# Side-chain swaps in an antibody Fv against a periplasmic heavy metal sensor

Target, a periplasmic heavy metal sensor from Cytophagales: MKKSFIILALVSLSAASAHAQVPAPTAAMQAAVSSQTQRLTQELGLSADQQTRLRKVLLLTRQHMDADRAAHQGDPAGLQTAMAFDRAKSDELIRGVLTPAQYVRYQQNKAARIGQLHTVAH

Starting Fv: VH: QVQLVQSGAEVKKPGASVKVSCKAFGYTSDEISDHWVRQAPGQGLEWVGWIIDLLDLTNYAQKFQGRVTMTRDTSISTAYMELSRLRSDDTAVYYCARAEIMRSPFDIWGQGTMVTVSS VL: DIQMTQSPSSVSASVGDRVTIACRASESISTLLNWYQQRPGKAPQLLIYAASNLHSGVPSRFSGSGSGTDFTLTINSLQPEDFATYYCQQVKRSTWTFGGGTKLEIK

This is the structural model for those sequences.
């Protein structure tokens, strides 16, 4: 199977060379994640286990968003697309950490917070 | 070379369970999601769920809730999908796929495992 | 749940042709859409992610476009190895869904 040989080479290339390099966590990111986790714990009643998993998700999210900003300097449309993908993936992971009731409240609180930021930033 | 190698074909009776394995070779990363996708004969792709061991998280498609369990053994770089209370419409090829958690899902696929459920 | 509708379900074409395949989401998914190629008897392979970005190693004759609910995969100058089934996939929701597939056949 000649295509099997080509596919194997492409798979190897994809796994090894296609990785975007994500910056290591900074102290500022870790502080922001700790603050965000504390707020969400108060708002949602998170267990200790949920807090541990949520911190990991939030940190990964911020690391990837910083990588997106670095990769898209001078490219506002490309940045918007990349950050939308990061946010969608982050929300998927957060949903996995939370109970259904907590997730509904999380989404409601997020929508209100985004609305407040939009009003203020304008 | 990065490869996902799945366990061999299975023939099961209705009501039984099946556990399919997916072993990774040549690639190591802590930021890994393992996905399972099935394809009934002549049909399209159907997502079953994912497991992210780093975050201790699973997510299953609604139609499989209560019947599917996904686990991972990181010491041997192997993911598992177990499907219980099998019925004839579970007959399909089951694929594992691996992606980086925050990036391209399904960029590395196993060869597939045929599961046949016959009465 | 987000429904993904692909059209056409099959298309016949010749080597060298341009082919377009459409995918429609039941609600806006922004650009959170992937395209996969599956050759007969093989596992699917990622082709395009985030609507328009070619995965590493994918030939430039493939392109994707669209946002919101309407998306298009285009193959310019069709090659013999492109005769396969193509699937779109939404990744906005955690319960990911695939389109029904478009089988591309030799004329």
């Amino acid at each position: 199977m000649k295509k099997s040989f080509i596919i194997l080479a492409l798979v190897s290339l994809s796994a090894a060379s296609a990785h975007a390099q994500v910056p290591a966590p900074t102290a500022a990111m870790q502080a922001a994640v700790s603050s965000q986790t504390q707020r969400l714990t108060q708002e949602l009643g998170l267990s200790a286990d949920q807090q541990t998993r949520l911190r990991k998700v939030l940190l990964l999210t911020r690391q990837h968003m910083d990588a997106d900003r670095a990769a898209h300097q001078g490219d506002p449309a490309g940045l918007q697309t990349a950050m939308a993908f990061d946010r969608a993936k982050s929300d998927e992971l957060i949903r996995g950490v939370l109970t259904p009731a907590q997730y509904v409240r999380y989404q409601q609180n997020k929508a209100a917070r985004i609305g407040q930021l939009h009003t203020v930033a304008h | 070379q990065v490869q996902l190698v799945q366990s061999g074909a299975e023939v099961k009776k209705p009501g039984a369970s099946v556990k399919v394995s997916c072993k990774a070779f040549g690639y190591t990363s802590d930021e890994i999601s393992d996905h399972w996708v099935r394809q009934a004969p002549g049909q399209g792709l159907e997502w079953v769920g994912w497991i992210i061991d780093l975050l201790d998280l699973t997510n299953y498609a609604q139609k499989f809730q209560g019947r599917v369990t996904m686990t991972r053994d990181t010491s041997i770089s192997t993911a598992y999908m177990e499907l219980s209370r099998l019925r004839s419409d579970d007959t399909a090829v089951y694929y594992c796929a691996r992606a980086e958690i925050m990036r391209s899902p399904f960029d590395i696929w196993g060869q597939g495992t045929m599961v046949t459920v016959s009465s | 749940d987000i429904q993904m509708t692909q059209s056409p379900s099959s298309v016949s074409a010749s080597v060298g042709d341009r082919v377009t395949i459409a995918c429609r989401a039941s609600e806006s998914i922004s650009t959170l859409l992937n395209w996969y190629q599956q050759r007969p008897g093989k596992a699917p392979q990622l082709l395009i992610y985030a609507a328009s970005n070619l995965h590493s190693g994918v030939p430039s004759r493939f392109s994707g476009s669209g946002s919101g609910t309407d998306f298009t995969l285009t193959i310019n100058s069709l090659q013999p190895e492109d005769f396969a089934t193509y699937y779109c996939q939404q990744v906005k929701r955690s319960t990911w869904t695939f389109g029904g597939g478009t089988k591309l056949e030799i004329k």

Binder residues are marked HC (heavy chain) or LC (light chain), and unmarked residues belong to the target. Numbering is sequential along each chain and follows no antibody scheme. All structures and binding effects here are computed, and none is measured.

The site lies mainly on helices and combines hydrophobic side chains with charged ones. In the starting design, HC Leu55 and HC Leu57 of CDR-H2 cover Lys56, Val57, Leu93, Gly96 and Val97, while CDR-H3 reaches His64, Asp86, Lys89 and Leu93. LC Leu32 rests on Phe85 and Ala88, and both HC Trp50 and LC Trp96 hydrogen-bond to Glu92. Each candidate is built from the working design, the best so far, and compared with it.

## The heavy-chain loops and CDR-L1

The first candidate is HC R103N + LC T31R + LC L32Q. HC Arg103 lies against His64 and forms a salt bridge with Asp86, LC Thr31 grazes Thr81, and LC Leu32 covers Phe85 and Ala88. Predicted binding is reduced. All the new side chains make only glancing contact. Losing the salt bridge or the leucine's hydrophobic packing could be responsible, but the effects cannot be separated.

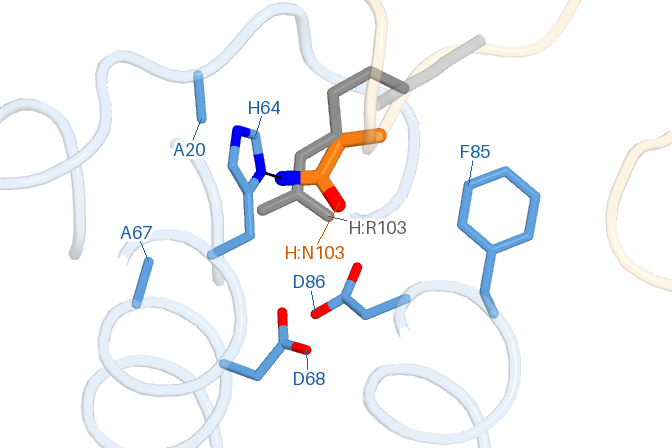
HC R103N near His64, Asp68, Phe85 and Asp86, with the old side chain in gray, the new one in orange and target residues in blue. Dashes in these pictures mark polar contacts in a single prediction; the text goes by what most predictions agree on, which may be fewer bonds.

HC Y27S replaces a CDR-H1 tyrosine that has no stable contact with the target. Predicted binding is essentially unchanged, and the starting design stays. The serine makes no lasting contact either, although the pose shifts and HC Leu57 leaves Gly96. The ring appears dispensable for binding.

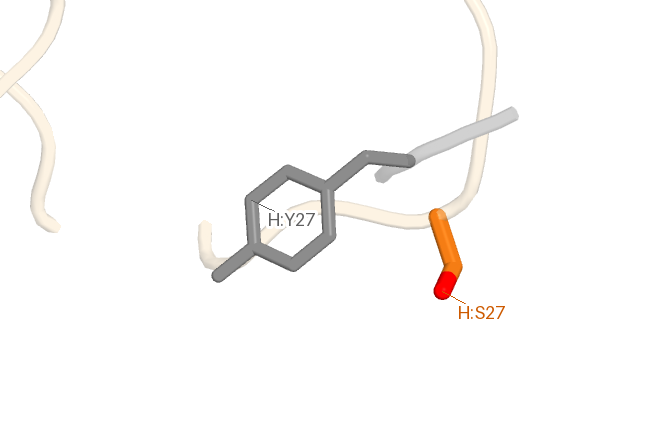
HC Y27S, with the old binder laid onto the new pose and no target residue close enough to draw.

In HC L55W + LC T31A + LC L32M, the same light-chain positions change along with the leucine that lies on Lys56, Val57 and Leu93. This candidate comes out behind in the prediction. LC Met32 keeps the leucine's partners and LC Ala31 meets Thr81, but HC Trp55 trades Lys56 and Leu93 for Arg53 and Val97. The pose moves, bringing the end of CDR-H3 against Ala18 and His19 and taking HC Leu57 off Val97. The bulky indole may fit poorly, though it is not tested alone.

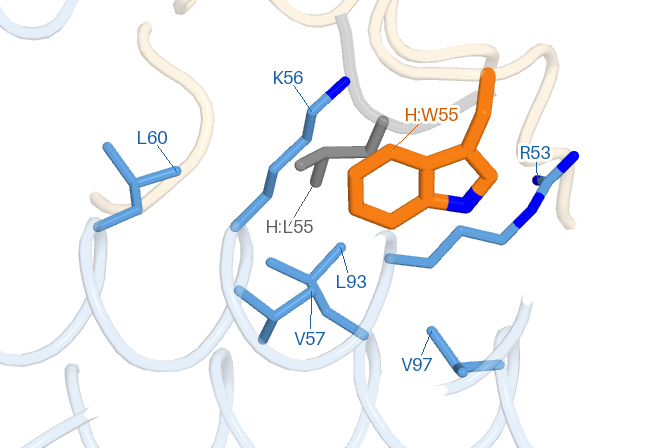
HC L55W among Arg53, Lys56, Val57, Leu60, Leu93 and Val97.

HC I108V shortens a residue at the end of CDR-H3 that has no regular target partner. The predicted effect is neutral, and the swap is not kept. Valine also stays out of contact, which probably explains why the missing methyl group matters little.

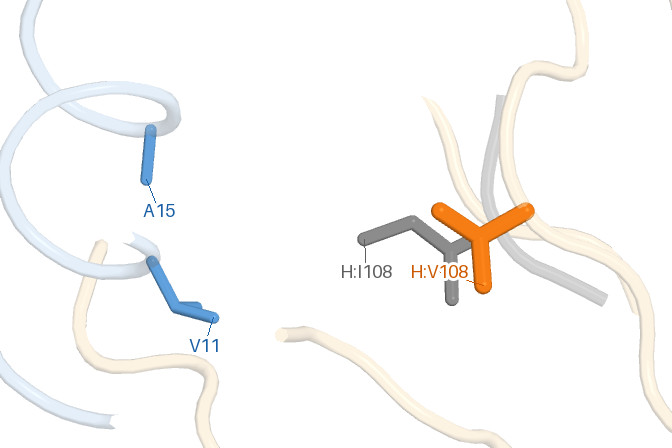
HC I108V with Val11 and Ala15.

HC Y27S + HC W50N + HC I101D joins the earlier serine swap to two at the interface. HC Trp50 packs against Glu92 and hydrogen-bonds to it, while HC Ile101 touches Leu93 and makes a backbone hydrogen bond with Lys89. By the model, this candidate is far less likely to bind. No reliable pose emerges, so its contacts are unknown. Since HC Y27S alone is neutral, suspicion falls on removing the tryptophan, placing a carboxylate beside hydrophobic Leu93, or both.

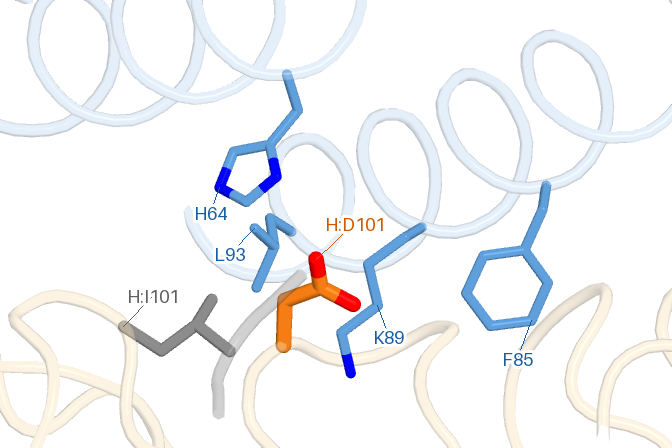
HC I101D laid onto the earlier design's pose, with His64, Phe85, Lys89 and Leu93.

LC S30L changes a serine that just reaches Ala84. Predicted binding is improved, and this becomes the working design. The leucine also only brushes Ala84, so the contacts do not explain the gain. A nonpolar side chain may simply be a better neighbor for the alanine's methyl group.

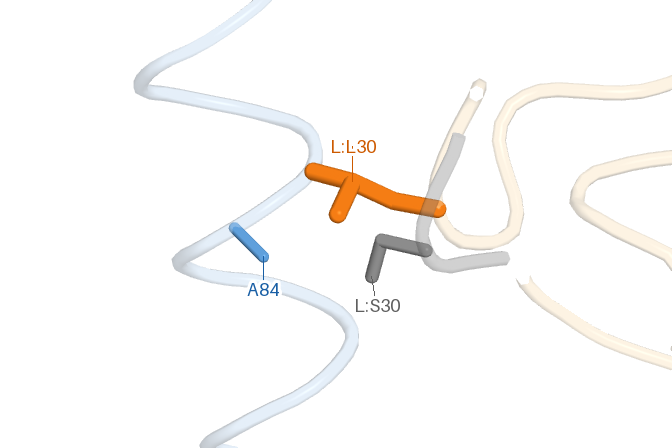
LC S30L beside Ala84.

## Around CDR-H2 and the Val57 patch

HC L55F puts an aromatic ring in place of the leucine on Lys56, Val57 and Leu93. The candidate comes out level in the prediction and is not carried forward. Phenylalanine keeps those partners and adds Leu60, suggesting that the patch has room for the ring but gains little from it.

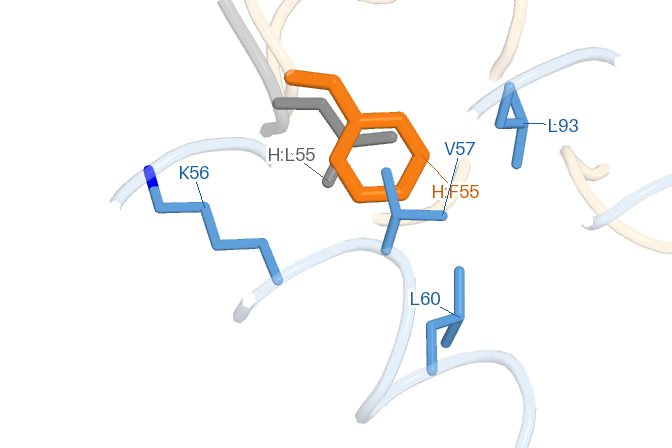
HC L55F against Lys56, Val57, Leu60 and Leu93.

HC I52Y + HC L55W + HC E100M alters that leucine again, along with HC Ile52, which grazes Leu93, and HC Glu100, which skims Ala18, His19 and Ala20. The predicted effect is strongly negative. The model cannot place this Fv with confidence. Two larger aromatics may crowd CDR-H2, although the loss of the glutamate could also contribute.

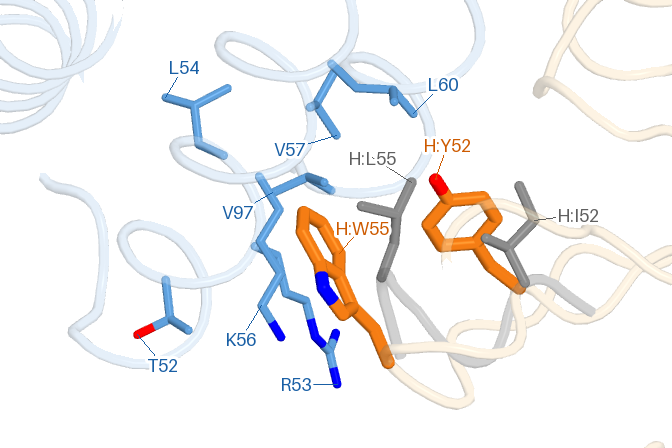
HC L55W + HC I52Y laid onto the earlier design's pose, near Arg53, Lys56, Val57, Leu60 and Val97.

## CDR-H3 and its surroundings

HC D107S removes a charge that has no steady partner on the target. Predicted binding stays about the same, so the aspartate remains. The serine likewise makes no lasting contact. The pose shifts and HC Glu31 gains a hydrogen bond to His64, without evident benefit.

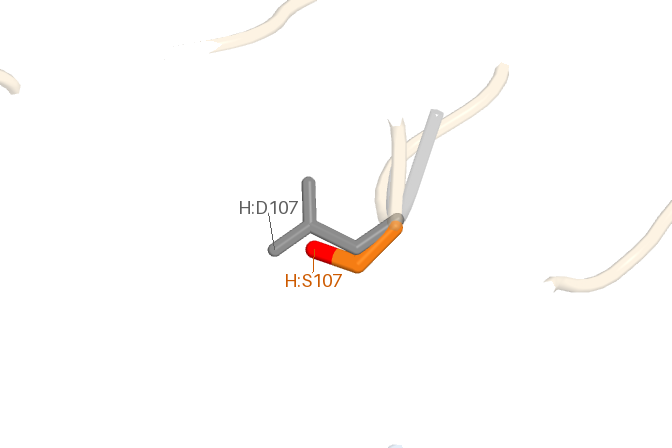
HC D107S, with the old binder laid onto the new pose and no target residue within drawing range.

Next is HC M102F + HC R103N + LC S94Y. In the working design, HC Met102 nestles among Leu60, Thr61, His64, Asp86, Lys89 and Ser90, HC Arg103 forms salt bridges with Asp68 and Asp86, and LC Ser94 lightly touches Glu92. The model finds this candidate about as likely to bind, and it is set aside. HC Phe102 fills much the same space as the methionine, HC Asn103 loses the salt bridges, and LC Tyr94 lies against Lys89, Glu92 and Leu93. New packing may offset the lost charge pairs, or those pairs may contribute little.

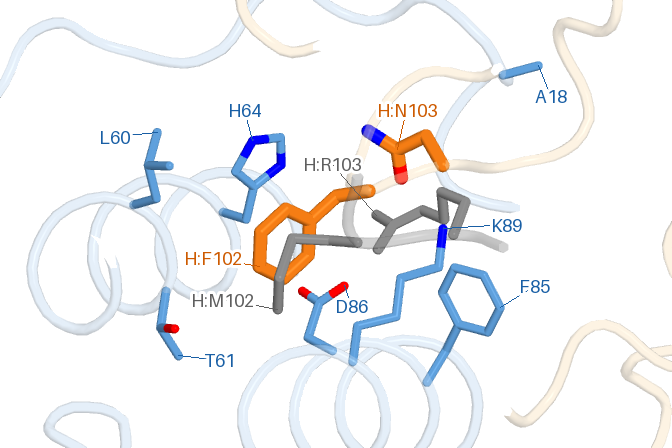
HC M102F + HC R103N with Leu60, Thr61, His64, Phe85, Asp86 and Lys89.

HC P105A replaces a proline that makes no consistent contact with the target. Predicted binding is greatly improved, and the swap joins the working design. Alanine makes no such contact either, though LC Leu30 now settles onto Ala84. Direct contacts hardly account for so large an effect. Proline restricts the backbone and lacks an amide hydrogen, so its removal may let CDR-H3 adopt a more suitable shape.

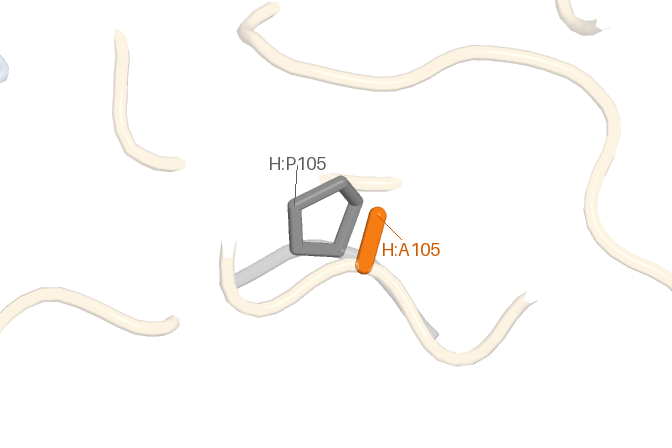
HC P105A, with no target residue near enough to be shown.

HC R103G removes the arginine side chain, at a position that now hydrogen-bonds to the backbone of Ala18. The candidate falls far behind in the prediction. Glycine only skims Phe85 and Lys89, and the pose shifts. HC Ser104 gains Phe85 but loses its hydrogen bond to Lys89, HC Ile101 leaves Leu93, and LC Leu30 leaves Ala84. Because asparagine is tolerated here in one earlier combination, added loop flexibility may matter as much as the missing charge.

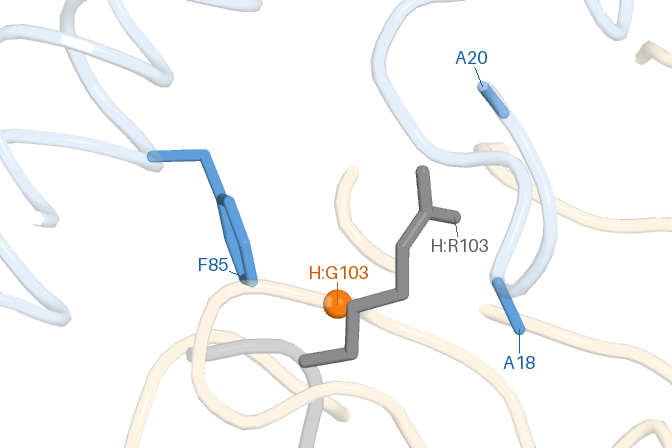
HC R103G near Ala18, Ala20 and Phe85.

## The CDR-H2 and CDR-L3 side of the site

HC L55Y + HC L57V + HC I101V changes a group of hydrophobic residues. HC Leu55 covers Lys56, Val57 and Leu93, HC Leu57 covers Gly96 and Val97, and HC Ile101 covers Leu60 and Leu93. Predicted binding is sharply reduced. In a shifted pose, the tyrosine turns to Arg53 and Val97 and hydrogen-bonds to the Leu93 backbone. HC Val57 scarcely reaches the target, HC Val101 keeps only Leu93, and light-chain packing on Ala84, Ala88 and Glu92 is lost. The shorter valines and the added hydroxyl are all plausible causes.

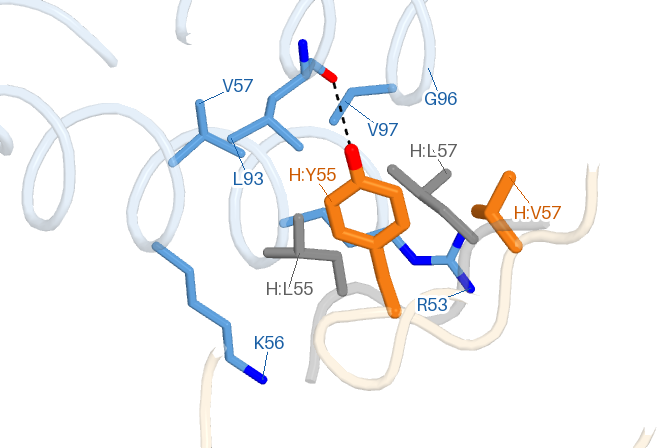
HC L55Y + HC L57V with Arg53, Lys56, Val57, Leu93, Gly96 and Val97.

HC L55F + HC T58I + LC T95P revisits the leucine on Lys56, Val57 and Leu93 and replaces two threonines that lack stable target contacts. The predicted effect is positive, and all three swaps are kept. HC Phe55 adds Leu60 and a backbone hydrogen bond with Arg53. HC Ile58 and LC Pro95 stay out of contact, while nearby LC Arg93 comes to lie against Arg95. HC L55F alone is neutral in an earlier background, so the gain may depend on loop shaping by the other swaps or by HC Ala105.

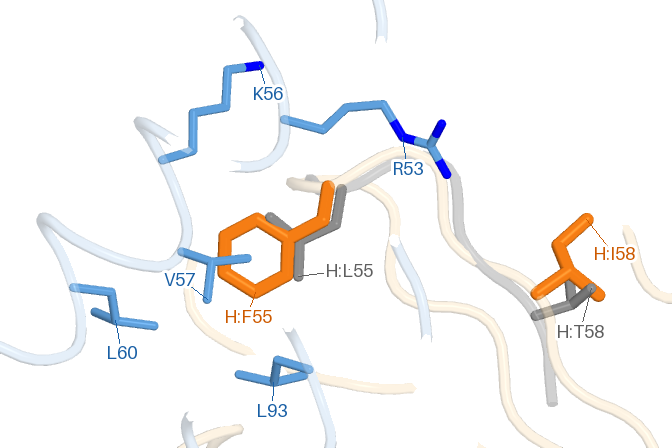
HC L55F + HC T58I with Arg53, Lys56, Val57, Leu60 and Leu93.

HC L57I moves the branch point of the side chain that rests on Gly96 and Val97. The prediction shows no clear change, and leucine stays. Isoleucine touches Leu93 and Gly96, apparently an even hydrophobic trade. Elsewhere, LC Ser94 gains a hydrogen bond to Arg95, while HC Asp56 approaches the like charge of Asp49.

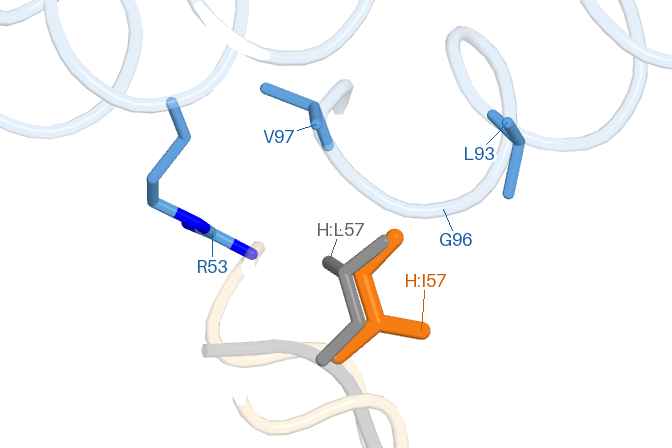
HC L57I near Arg53, Leu93, Gly96 and Val97.

## The whole interface

The best design overall carries HC L55F + HC T58I + HC P105A + LC S30L + LC T95P. It comes out far ahead of the start in the prediction, with a confidently modelled interface.

Final Fv: VH: QVQLVQSGAEVKKPGASVKVSCKAFGYTSDEISDHWVRQAPGQGLEWVGWIIDLFDLINYAQKFQGRVTMTRDTSISTAYMELSRLRSDDTAVYYCARAEIMRSAFDIWGQGTMVTVSS VL: DIQMTQSPSSVSASVGDRVTIACRASESILTLLNWYQQRPGKAPQLLIYAASNLHSGVPSRFSGSGSGTDFTLTINSLQPEDFATYYCQQVKRSPWTFGGGTKLEIK

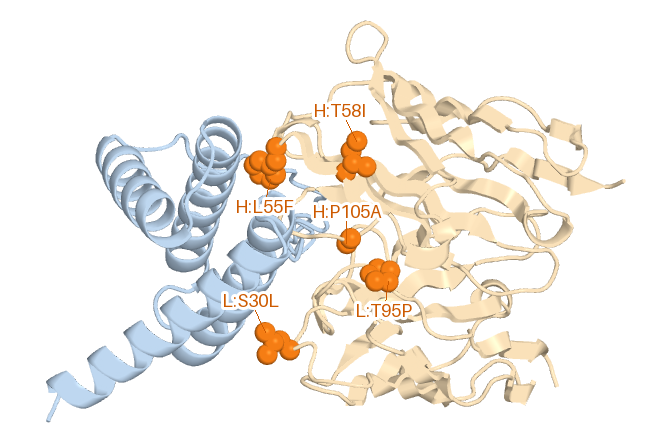
The final complex, with the target in pale blue, the binder in pale orange and side chains that differ from the start as orange spheres.

The predictions favor hydrophobic cover over Val57, Leu60, Leu93 and Val97. That means leucine or phenylalanine at HC 55, leucine or isoleucine at HC 57, isoleucine at HC 101, and methionine or possibly phenylalanine at HC 102. Leucines at LC 30 and LC 32 extend the cover to Ala84, Phe85 and Ala88. Hydrogen bonds complete the modelled interface, with HC Ser104 and LC Val91 engaging Lys89, and LC Ser94 and LC Trp96 engaging Glu92.

Loop shape appears to matter as well. The clearest single-swap predictions favor alanine over proline at HC 105 and arginine over glycine at HC 103. On weaker evidence, drawn only from combined swaps, they also favor keeping HC Trp50 and avoiding tryptophan or tyrosine at HC 55, extra bulk at HC 52, shorter side chains at HC 57 and HC 101, and polar ones at HC 101 and LC 32.